# Nanobody swaps against EACC1

The surface this nanobody covers centers on one face of a helix, where charged and hydrophobic side chains lie side by side, and extends to a neighboring strand and loops. The target is EACC1, an effector-associated constant component from Streptomyces, and the sequence may represent one domain of it.

Target: MDIGGAVATAEISVLSEAPVADAESLTGWLTGESELVGRVGRTGLPPGPGELGSVLDTVTVALGTGGTITALIASLRTWLAHPRRSDIRLKVRREGGPTVEIDGKRVKRADVEKMLRLALEEDQEQHQDPGTGE

Starting nanobody: QVKLQESGGGLVQPGESLTLSCAVSVRISDLNQVGWYRQAPGKQREMVASIFDSGPTIYLDSVKGRFTVSRDNTKNTVKLQMNSLKPEDTAIYYCNASKSTPRGSYDYWGQGTQVTVSS

In silico complex, binder last:
């Protein structure tokens, strides 16, 4: 993980029976989004003692404006909704934020977008003051 | 019409523990997510801990292992157990809840409770 120049980067780690293949699938999917073109990369754990290379199980996305984050959230939600991906778990984070694990087999569809927003949005948009008496 | 009321804040020394509590005016099972945010002076508000009705919990990385969010659906309360408190945990802590409907998502906030960690 030494991608120079990216100040804000999302990391999506794939946990499955075939994490490298599934990360490659996710990379191809995300690269198909016009808002994400040129922003998608791969990374993984450094090689351990006696290993020759990294395991590339992690997709990286260089974050830009709010449009990039919105597109990423929508694209991840759609990718996870495919039935063959129900056995996949994603760990999603950005620098300084929480790490969110989304289990494709157990997560409710209505919760996926909120979980992704908690992981990826730096500034929460909730400005309503509970003191209004509503 | 959801009301949230925090309690349990105070002044403590580094390494001590506090438990925050939040009373919720509706059944917690009618909400999608409940949790806690905090805001330190001069900083942006940040999510600390969240728990979904379906069970998953999410924590800010810097509090993971020290803080535990829980809920009691019978008492309609949300709790935040804060262990091994550090000066950087000093902030106003807000109870938060959200509900998703076909018309949109609604967020609800408490008034906040002050937690101060200093020697």
């Amino acid at each position: 993980m030494d991608i120079g120049g990216a100040v804000a980067t999302a990391e999506i780690s794939v946990l499955s029976e075939a994490p490298v293949a599934d990360a490659e699938s996710l990379t191809g999917w995300l690269t198909g989004e016009s808002e994400l073109v040129g922003r998608v990369g791969r990374t993984g754990l450094p090689p351990g003692p006696g290993e020759l290379g990294s395991v590339l199980d992690t997709v990286t996305v260089a974050l830009g404006t709010g449009g990039t984050i919105t597109a990423l959230i929508a694209s991840l939600r759609t990718w996870l909704a495919h039935p063959r991906r129900s056995d996949i778990r994603l760990k999603v984070r950005r620098e300084g934020g929480p790490t969110v694990e989304i289990d494709g087999k157990r997560v409710k569809r209505a919760d996926v977008e909120k979980m992704l927003r908690l992981a990826l949005e730096e500034d929460q948009e909730q400005h309503q003051d509970p003191g209004t008496g509503e | 019409q959801v009301k949230l009321q925090e309690s349990g804040g105070g002044l403590v020394q580094p390494g001590e523990s506090l438990t925050l509590s939040c009373a919720v005016s509706v059944r917690i099972s009618d909400l999608n997510q409940v949790g806690w945010y905090r805001q330190a002076p001069g900083k942006q508000r940040e999510m600390v801990a969240s728990i979904f009705d379906s069970g998953p919990t999410i924590y800010l990385d810097s509090v993971k292992g020290r803080f535990t969010v829980s809920r009691d659906n019978t008492k309609n309360t949300v709790k935040l157990q804060m262990n091994s408190l550090k000066p950087e945990d000093t902030a106003i802590y807000y109870c938060n809840a959200s509900k998703s409907t076909p018309r949109g998502s609604y967020d609800y906030w408490g008034q906040g409770t002050q937690v101060t960690v200093s020697s």

All structures and binding outcomes here are computed, not measured. Positions run sequentially along each chain, without antibody numbering.

At the start, binder F52 in CDR2 lies against the target helix at D111, K114, M115 and L118, with binder P56 and I58 also on target M115. In the binder's framework, M47 meets target P98 and D61 hydrogen-bonds to target T99. Each trial makes swaps in the working design, the best binder so far.

## Trial 1: S to A at position 98, S to T at position 105

In CDR3, S98 grazes target K114 and S105 has no lasting contact. Predicted affinity rises, and both swaps enter the working design.

In a shifted pose, A98 rests against target K114, while T105 hydrogen-bonds to target E113 and, through backbone, to R117. This firmer CDR3 grip on the helix may explain the gain, though neither swap is tested alone.

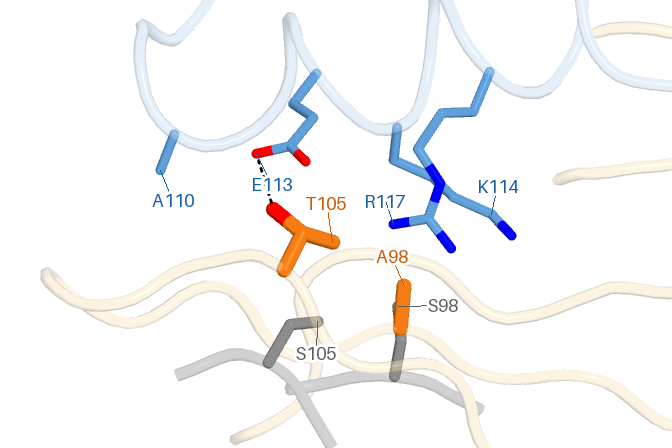
Binder S to A at 98 and S to T at 105 near target A110, E113, K114 and R117, with old side chains gray, new ones orange and target residues blue. In every panel, a dashed line is a polar contact in that particular model; a bond that most other predictions lack is treated as absent in the text.

## Trial 2: A to Q at position 98, D to Y at position 107

A98 touches target K114, and D107, also in CDR3, forms salt bridges with target K114 and R117. The variant scores far below the working design and has no reliable pose. Removing an acid beside these basic residues is a plausible cost, as is crowding by larger side chains.

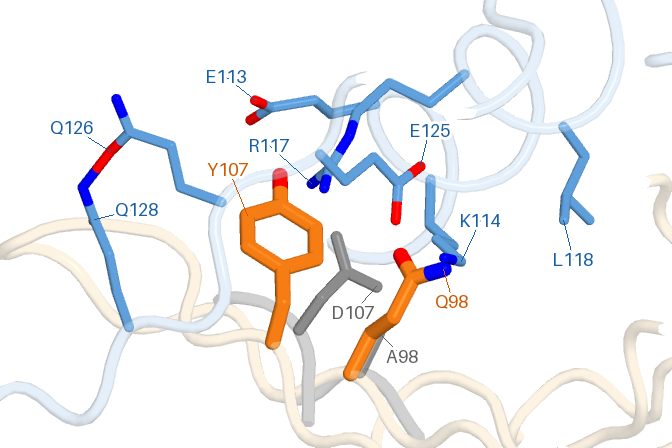
Binder A to Q at 98 and D to Y at 107, overlaid on the earlier pose near target K114 and R117.

## Trial 3: S to N at position 54, S to R at position 100, Y to V at position 106

S54 in CDR2 touches target K108 and hydrogen-bonds to D111. In CDR3, S100 bonds to the backbone of target A110, and Y106 leans on target P130. Predicted affinity falls sharply, with no dependable placement. Arginine may sit poorly near target K114, but the other swaps also disturb contacts.

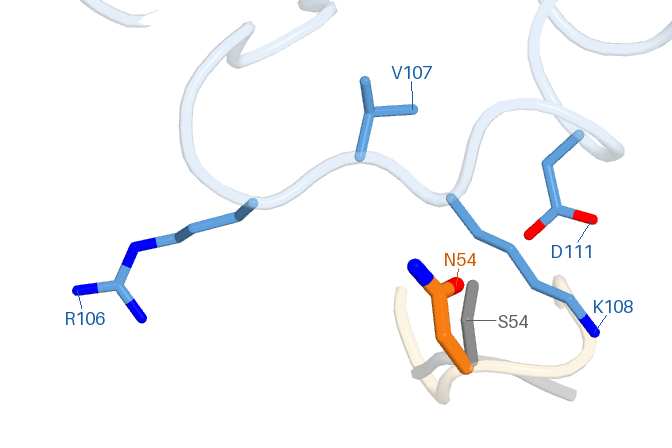
Binder S to N at 54, overlaid on the earlier pose near target K108 and D111.

## Trial 4: N to T at position 32, S to G at position 50, Y to I at position 106

N32 in CDR1 hydrogen-bonds to target D111, S50 in CDR2 brushes target L118, and Y106 meets target P130. The calculation strongly disfavors the set and settles on no pose. A lost hydrogen bond, a more flexible backbone or the missing ring could each contribute.

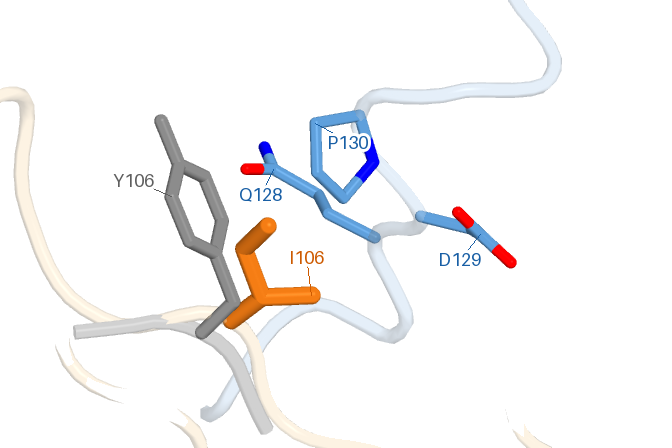
Binder Y to I at 106, overlaid on the earlier pose near target D129 and P130.

## Trial 5: Y to L at position 59, N to K at position 96, Y to D at position 108

Y59 in CDR2 skims target P98. In CDR3, N96 hydrogen-bonds to target K114 and Y108 contacts target D129. This variant is predicted to bind far more weakly, and its placement is uncertain. Like-charge repulsion may be responsible, since the swaps put lysine near lysine and aspartate near aspartate.

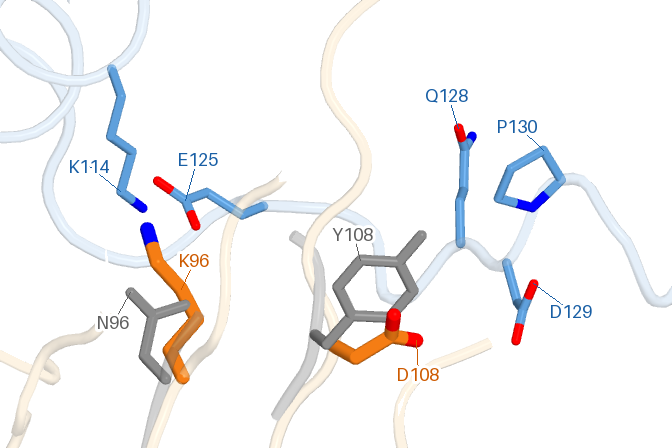
Binder N to K at 96 and Y to D at 108, overlaid on the earlier pose near target K114 and D129.

## Trial 6: Q to Y at position 33, S to W at position 100

Q33 in CDR1 lies against target K114, and S100 sits on target A110, bonding to its backbone. The pair is predicted to improve binding and joins the working design.

The pose shifts. Y33 spans target K114 and L118, while W100 covers target A110, D111 and K114 and hydrogen-bonds to D111. Aromatic rings pack well on leucine and on lysine's hydrocarbon stem, which probably outweighs the contacts lost at binder N32, A98, T105 and D107.

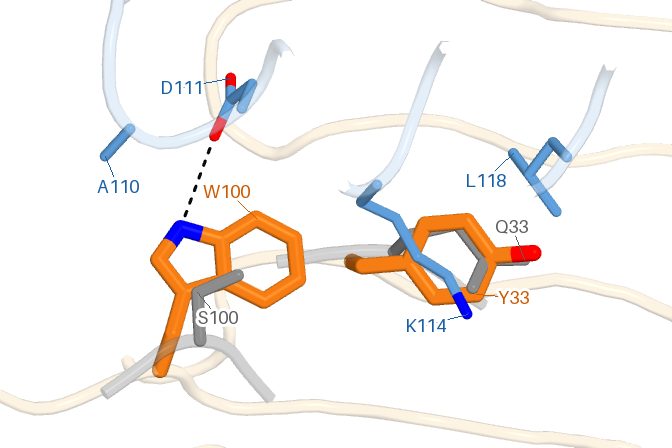
Binder Q to Y at 33 and S to W at 100 beside target A110, D111, K114 and L118.

## Trial 7: F to I at position 52, P to I at position 56, D to W at position 107

F52 spans target D111, K114, M115 and L118, P56 touches target M115, and D107 now lacks a stable partner. Predicted affinity falls a long way.

In a shifted pose, I52 keeps only target D111, I56 meets target D111 and M115, and W107 skims target H127. Binder D53 pairs with target K114 but also approaches the like-charged D111. Lost coverage of the helix is the likely cost.

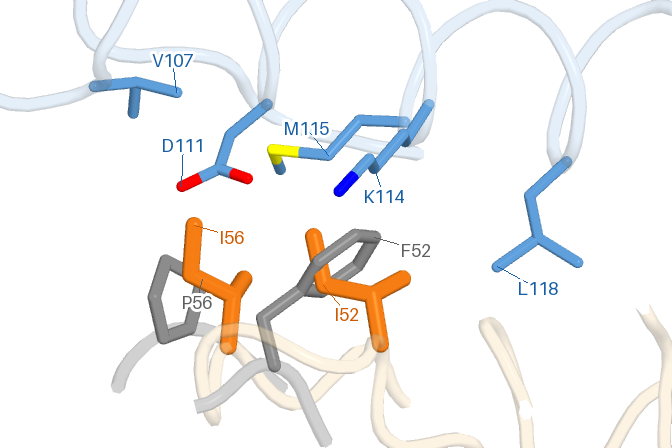
Binder F to I at 52 and P to I at 56 near target D111, K114, M115 and L118.

## Trial 8: F to L at position 52, D to S at position 107

F52 bridges the target helix from D111 to L118, while D107 holds no lasting contact. The result scores far below the working design.

The binder adopts a different pose, with S107 on target D123. L52 retains target D111, K114 and M115 but misses L118, suggesting that hydrophobicity cannot replace the ring's shape and reach.

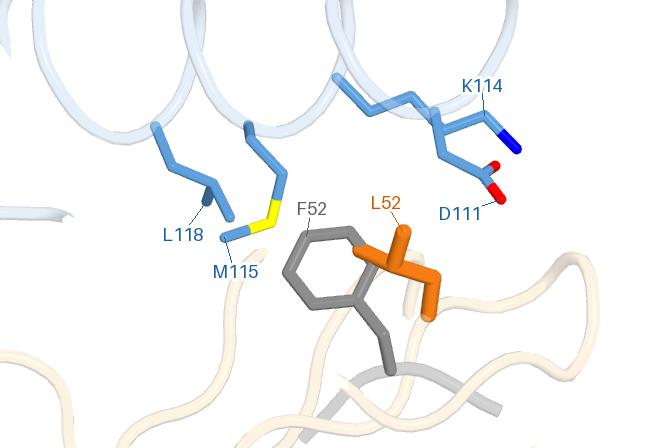
Binder F to L at 52 beside target D111, K114, M115 and L118.

## Trial 9: W to Y at position 100, D to T at position 107

W100 covers target A110, D111 and K114, and D107 is unpaired. These swaps are predicted to impair binding severely.

The pose shifts, taking Y100 along the helix to target K114, R117 and L118, and T107 hydrogen-bonds to target D123. Binder Y33 loses target K114, and binder F52 loses target D111. The new bonds apparently cannot repay the disrupted packing.

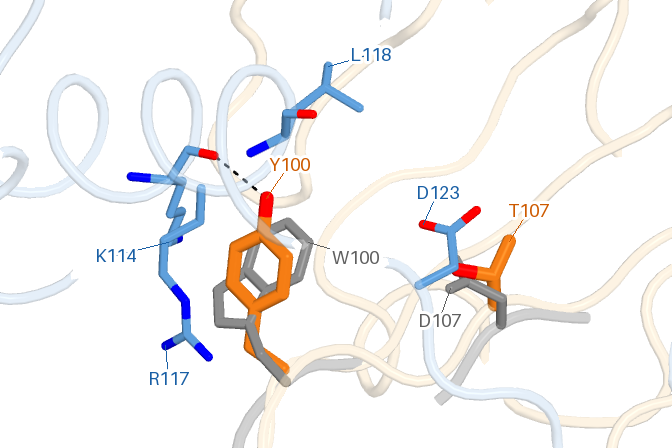
Binder W to Y at 100 and D to T at 107 near target K114, R117, L118 and D123, with the old binder overlaid on the new pose.

## Trial 10: Y to W at position 33, F to A at position 52, Y to Q at position 59

Y33 and F52 share target K114 and L118, while Y59 grazes target P98. Predicted affinity falls steeply, and no credible pose emerges. Alanine probably leaves a gap over the helix that the larger ring at 33 cannot fill.

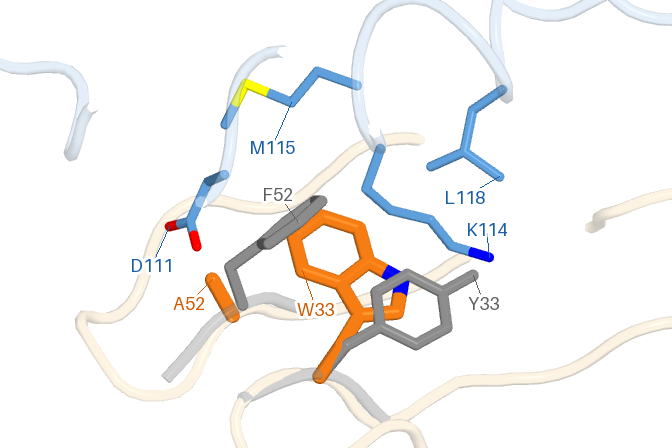
Binder Y to W at 33 and F to A at 52, overlaid on the earlier pose near target K114, M115 and L118.

## Trial 11: S to E at position 54, W to K at position 100, D to T at position 107

S54 and W100 both hydrogen-bond to target D111, and D107 has no regular partner. The combination is heavily disfavored by the calculation, with its placement unresolved. Glutamate may repel target D111, while lysine gives up the ring and brings positive charge near target K114.

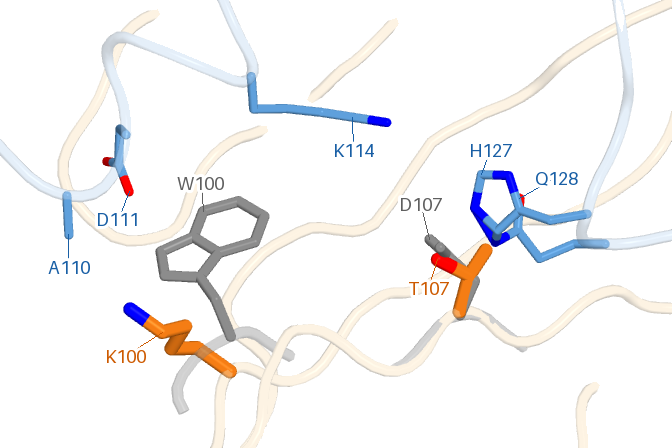
Binder W to K at 100 and D to T at 107, overlaid on the earlier pose near target D111, K114 and H127.

## Trial 12: P to F at position 56, Y to I at position 59

P56 rests on target M115, and Y59 lightly touches target P98. Much weaker binding is predicted, without a trustworthy pose. Replacing the compact, rigid proline may distort CDR2, though these contacts alone do not explain so large a loss.

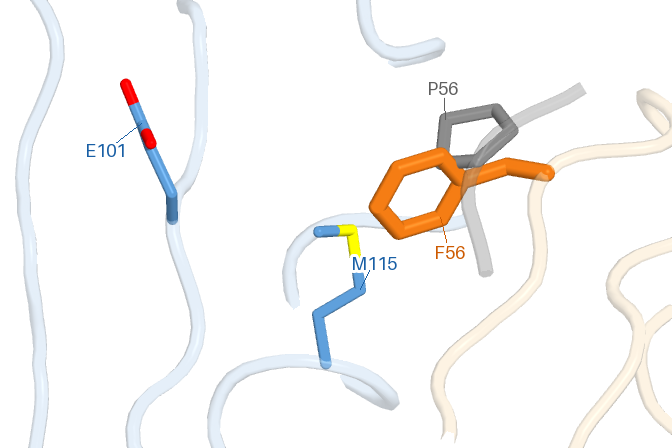
Binder P to F at 56 near target E101 and M115.

## Trial 13: Y to Q at position 33, F to N at position 52

Both rings lie over target K114 and L118, with F52 also on target D111 and M115. The variant scores far below the working design and cannot be placed reliably. Glutamine at 33 was compatible with earlier poses, so suspicion falls more on the small, polar asparagine facing a hydrophobic patch.

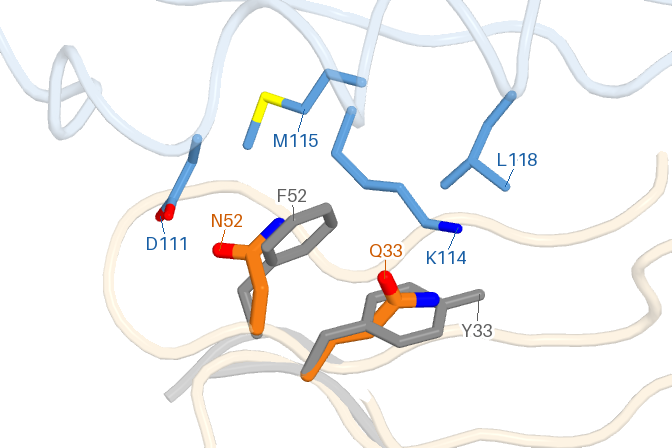
Binder Y to Q at 33 and F to N at 52, overlaid on the earlier pose near target K114, M115 and L118.

## Trial 14: S to L at position 50, I to V at position 58, W to Y at position 100

S50 brushes target L118, I58 contacts target P98 and V100, and W100 covers target A110, D111 and K114. Predicted affinity falls, though less drastically than in trial 13.

L50 and V58 both reach target L118, but binder Y33 and F52 lose it. Y100 keeps target A110 and D111 while missing K114. The aliphatic contacts seem to replace better aromatic ones.

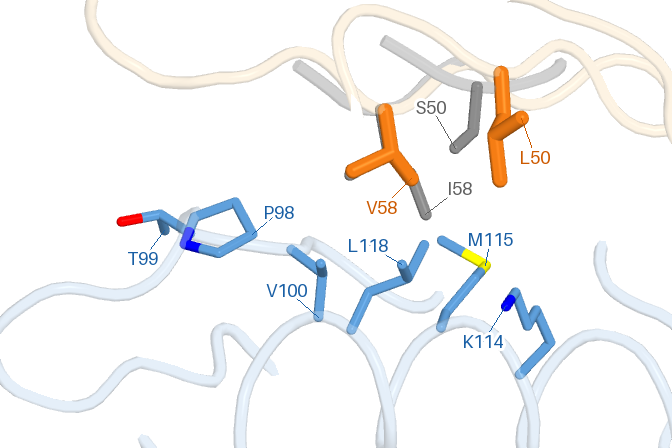
Binder S to L at 50 and I to V at 58 near target P98, V100, M115 and L118.

## Trial 15: Y to T at position 33, S to N at position 50, F to Y at position 52

Y33 and F52 flank target K114 and L118, and S50 just reaches L118. The calculation predicts far weaker binding and finds no firm pose. All three swaps make the surface facing this leucine more polar, so the added hydroxyl at 52 cannot be singled out.

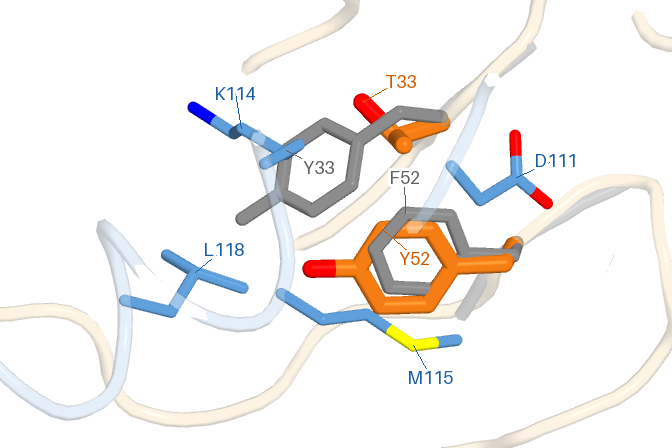
Binder Y to T at 33 and F to Y at 52, overlaid on the earlier pose near target K114, M115 and L118.

## Trial 16: Y to R at position 33, Y to D at position 59

Y33 lies across target K114 and L118, and Y59 skims target P98. The pair is predicted to impair binding greatly, leaving the pose in doubt. Arginine plausibly repels target K114, although aspartate at 59 may also contribute.

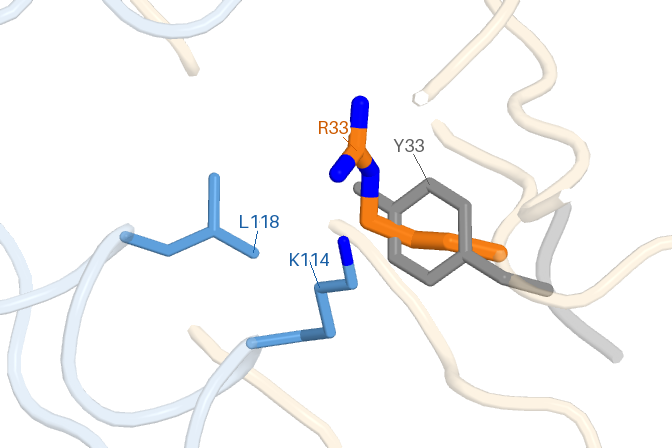
Binder Y to R at 33 near target K114 and L118.

## Trial 17: N to S at position 32, Y to Q at position 33, W to T at position 100

N32 grazes target K108, while Y33 and W100 together cover the target helix from A110 to L118. Predicted affinity falls markedly.

In a shifted pose, S32 brushes target D111, Q33 keeps only target K114, and T100 hardly reaches target A110. Binder D107 regains its salt bridges to target K114 and R117, but these apparently cannot make up for the missing rings.

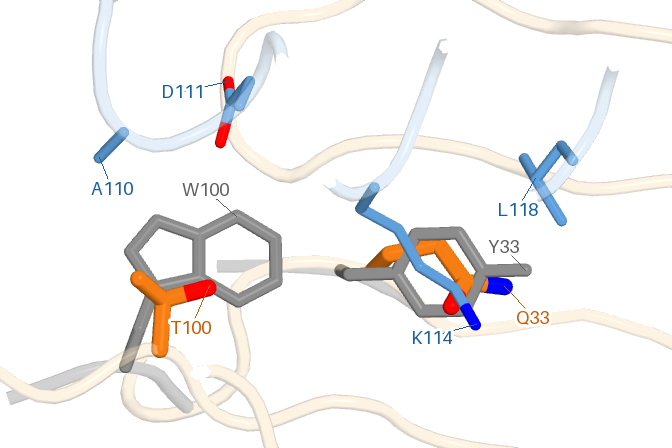
Binder Y to Q at 33 and W to T at 100 beside target A110, D111, K114 and L118.

## Trial 18: V to A at position 34, A to D at position 98, D to S at position 107

None of the old residues, V34 in CDR1 or A98 and D107 in CDR3, holds a lasting target contact. The variant is predicted to bind more tightly, and all three swaps are kept.

D98 forms a salt bridge with target K114, while A34 and S107 remain without stable partners. Moving the acid to where it can reach the lysine is the likeliest explanation, though no variant isolates it.

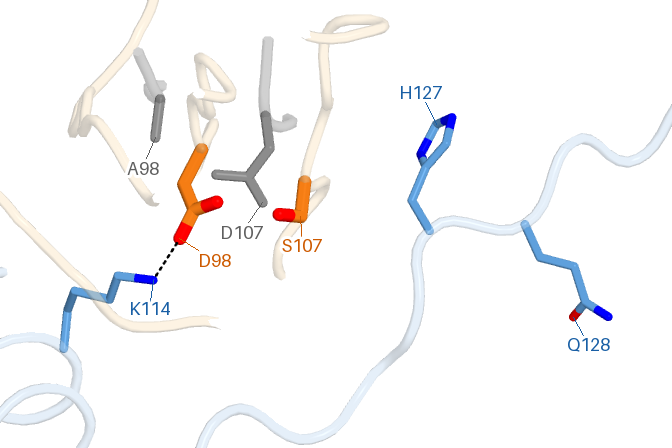
Binder A to D at 98 and D to S at 107 near target K114, H127 and Q128.

## The final design

The best design carries the swaps from trials 1, 6 and 18. It scores far above the starting nanobody, and its predicted interface is confident.

Final nanobody: QVKLQESGGGLVQPGESLTLSCAVSVRISDLNYAGWYRQAPGKQREMVASIFDSGPTIYLDSVKGRFTVSRDNTKNTVKLQMNSLKPEDTAIYYCNADKWTPRGTYSYWGQGTQVTVSS

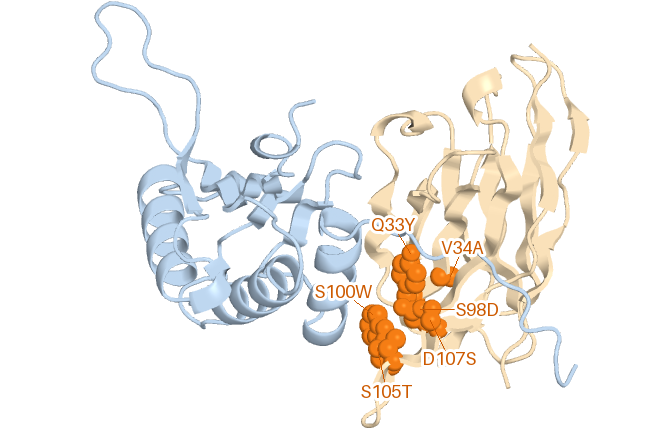
The whole final complex, with the target pale blue, the binder pale orange and side chains that differ from the start as orange spheres.

## What this target wants from a binder

The predictions favor aromatic cover over the target helix: binder F52 across D111, K114, M115 and L118, binder Y33 on K114 and L118, and binder W100 on A110, D111 and K114. Target K114 is central, offering its stem to these rings and its charge to an acid at binder position 98.

Around this core, the favored design keeps a small hydrogen-bond donor, S54, at target D111, and hydrophobic P56 and I58 on target M115 and V100, respectively. The framework adds M47 on target P98, D61 bonded to target T99, and R45 in a salt bridge with target D123.

The calculations argue against shrinking the rings or making them more polar, placing positive charge near target K114 or negative charge near target D111, and gaining peripheral contacts at the expense of helix packing. Because every trial combines swaps, these preferences are firmer as a pattern than for any single residue.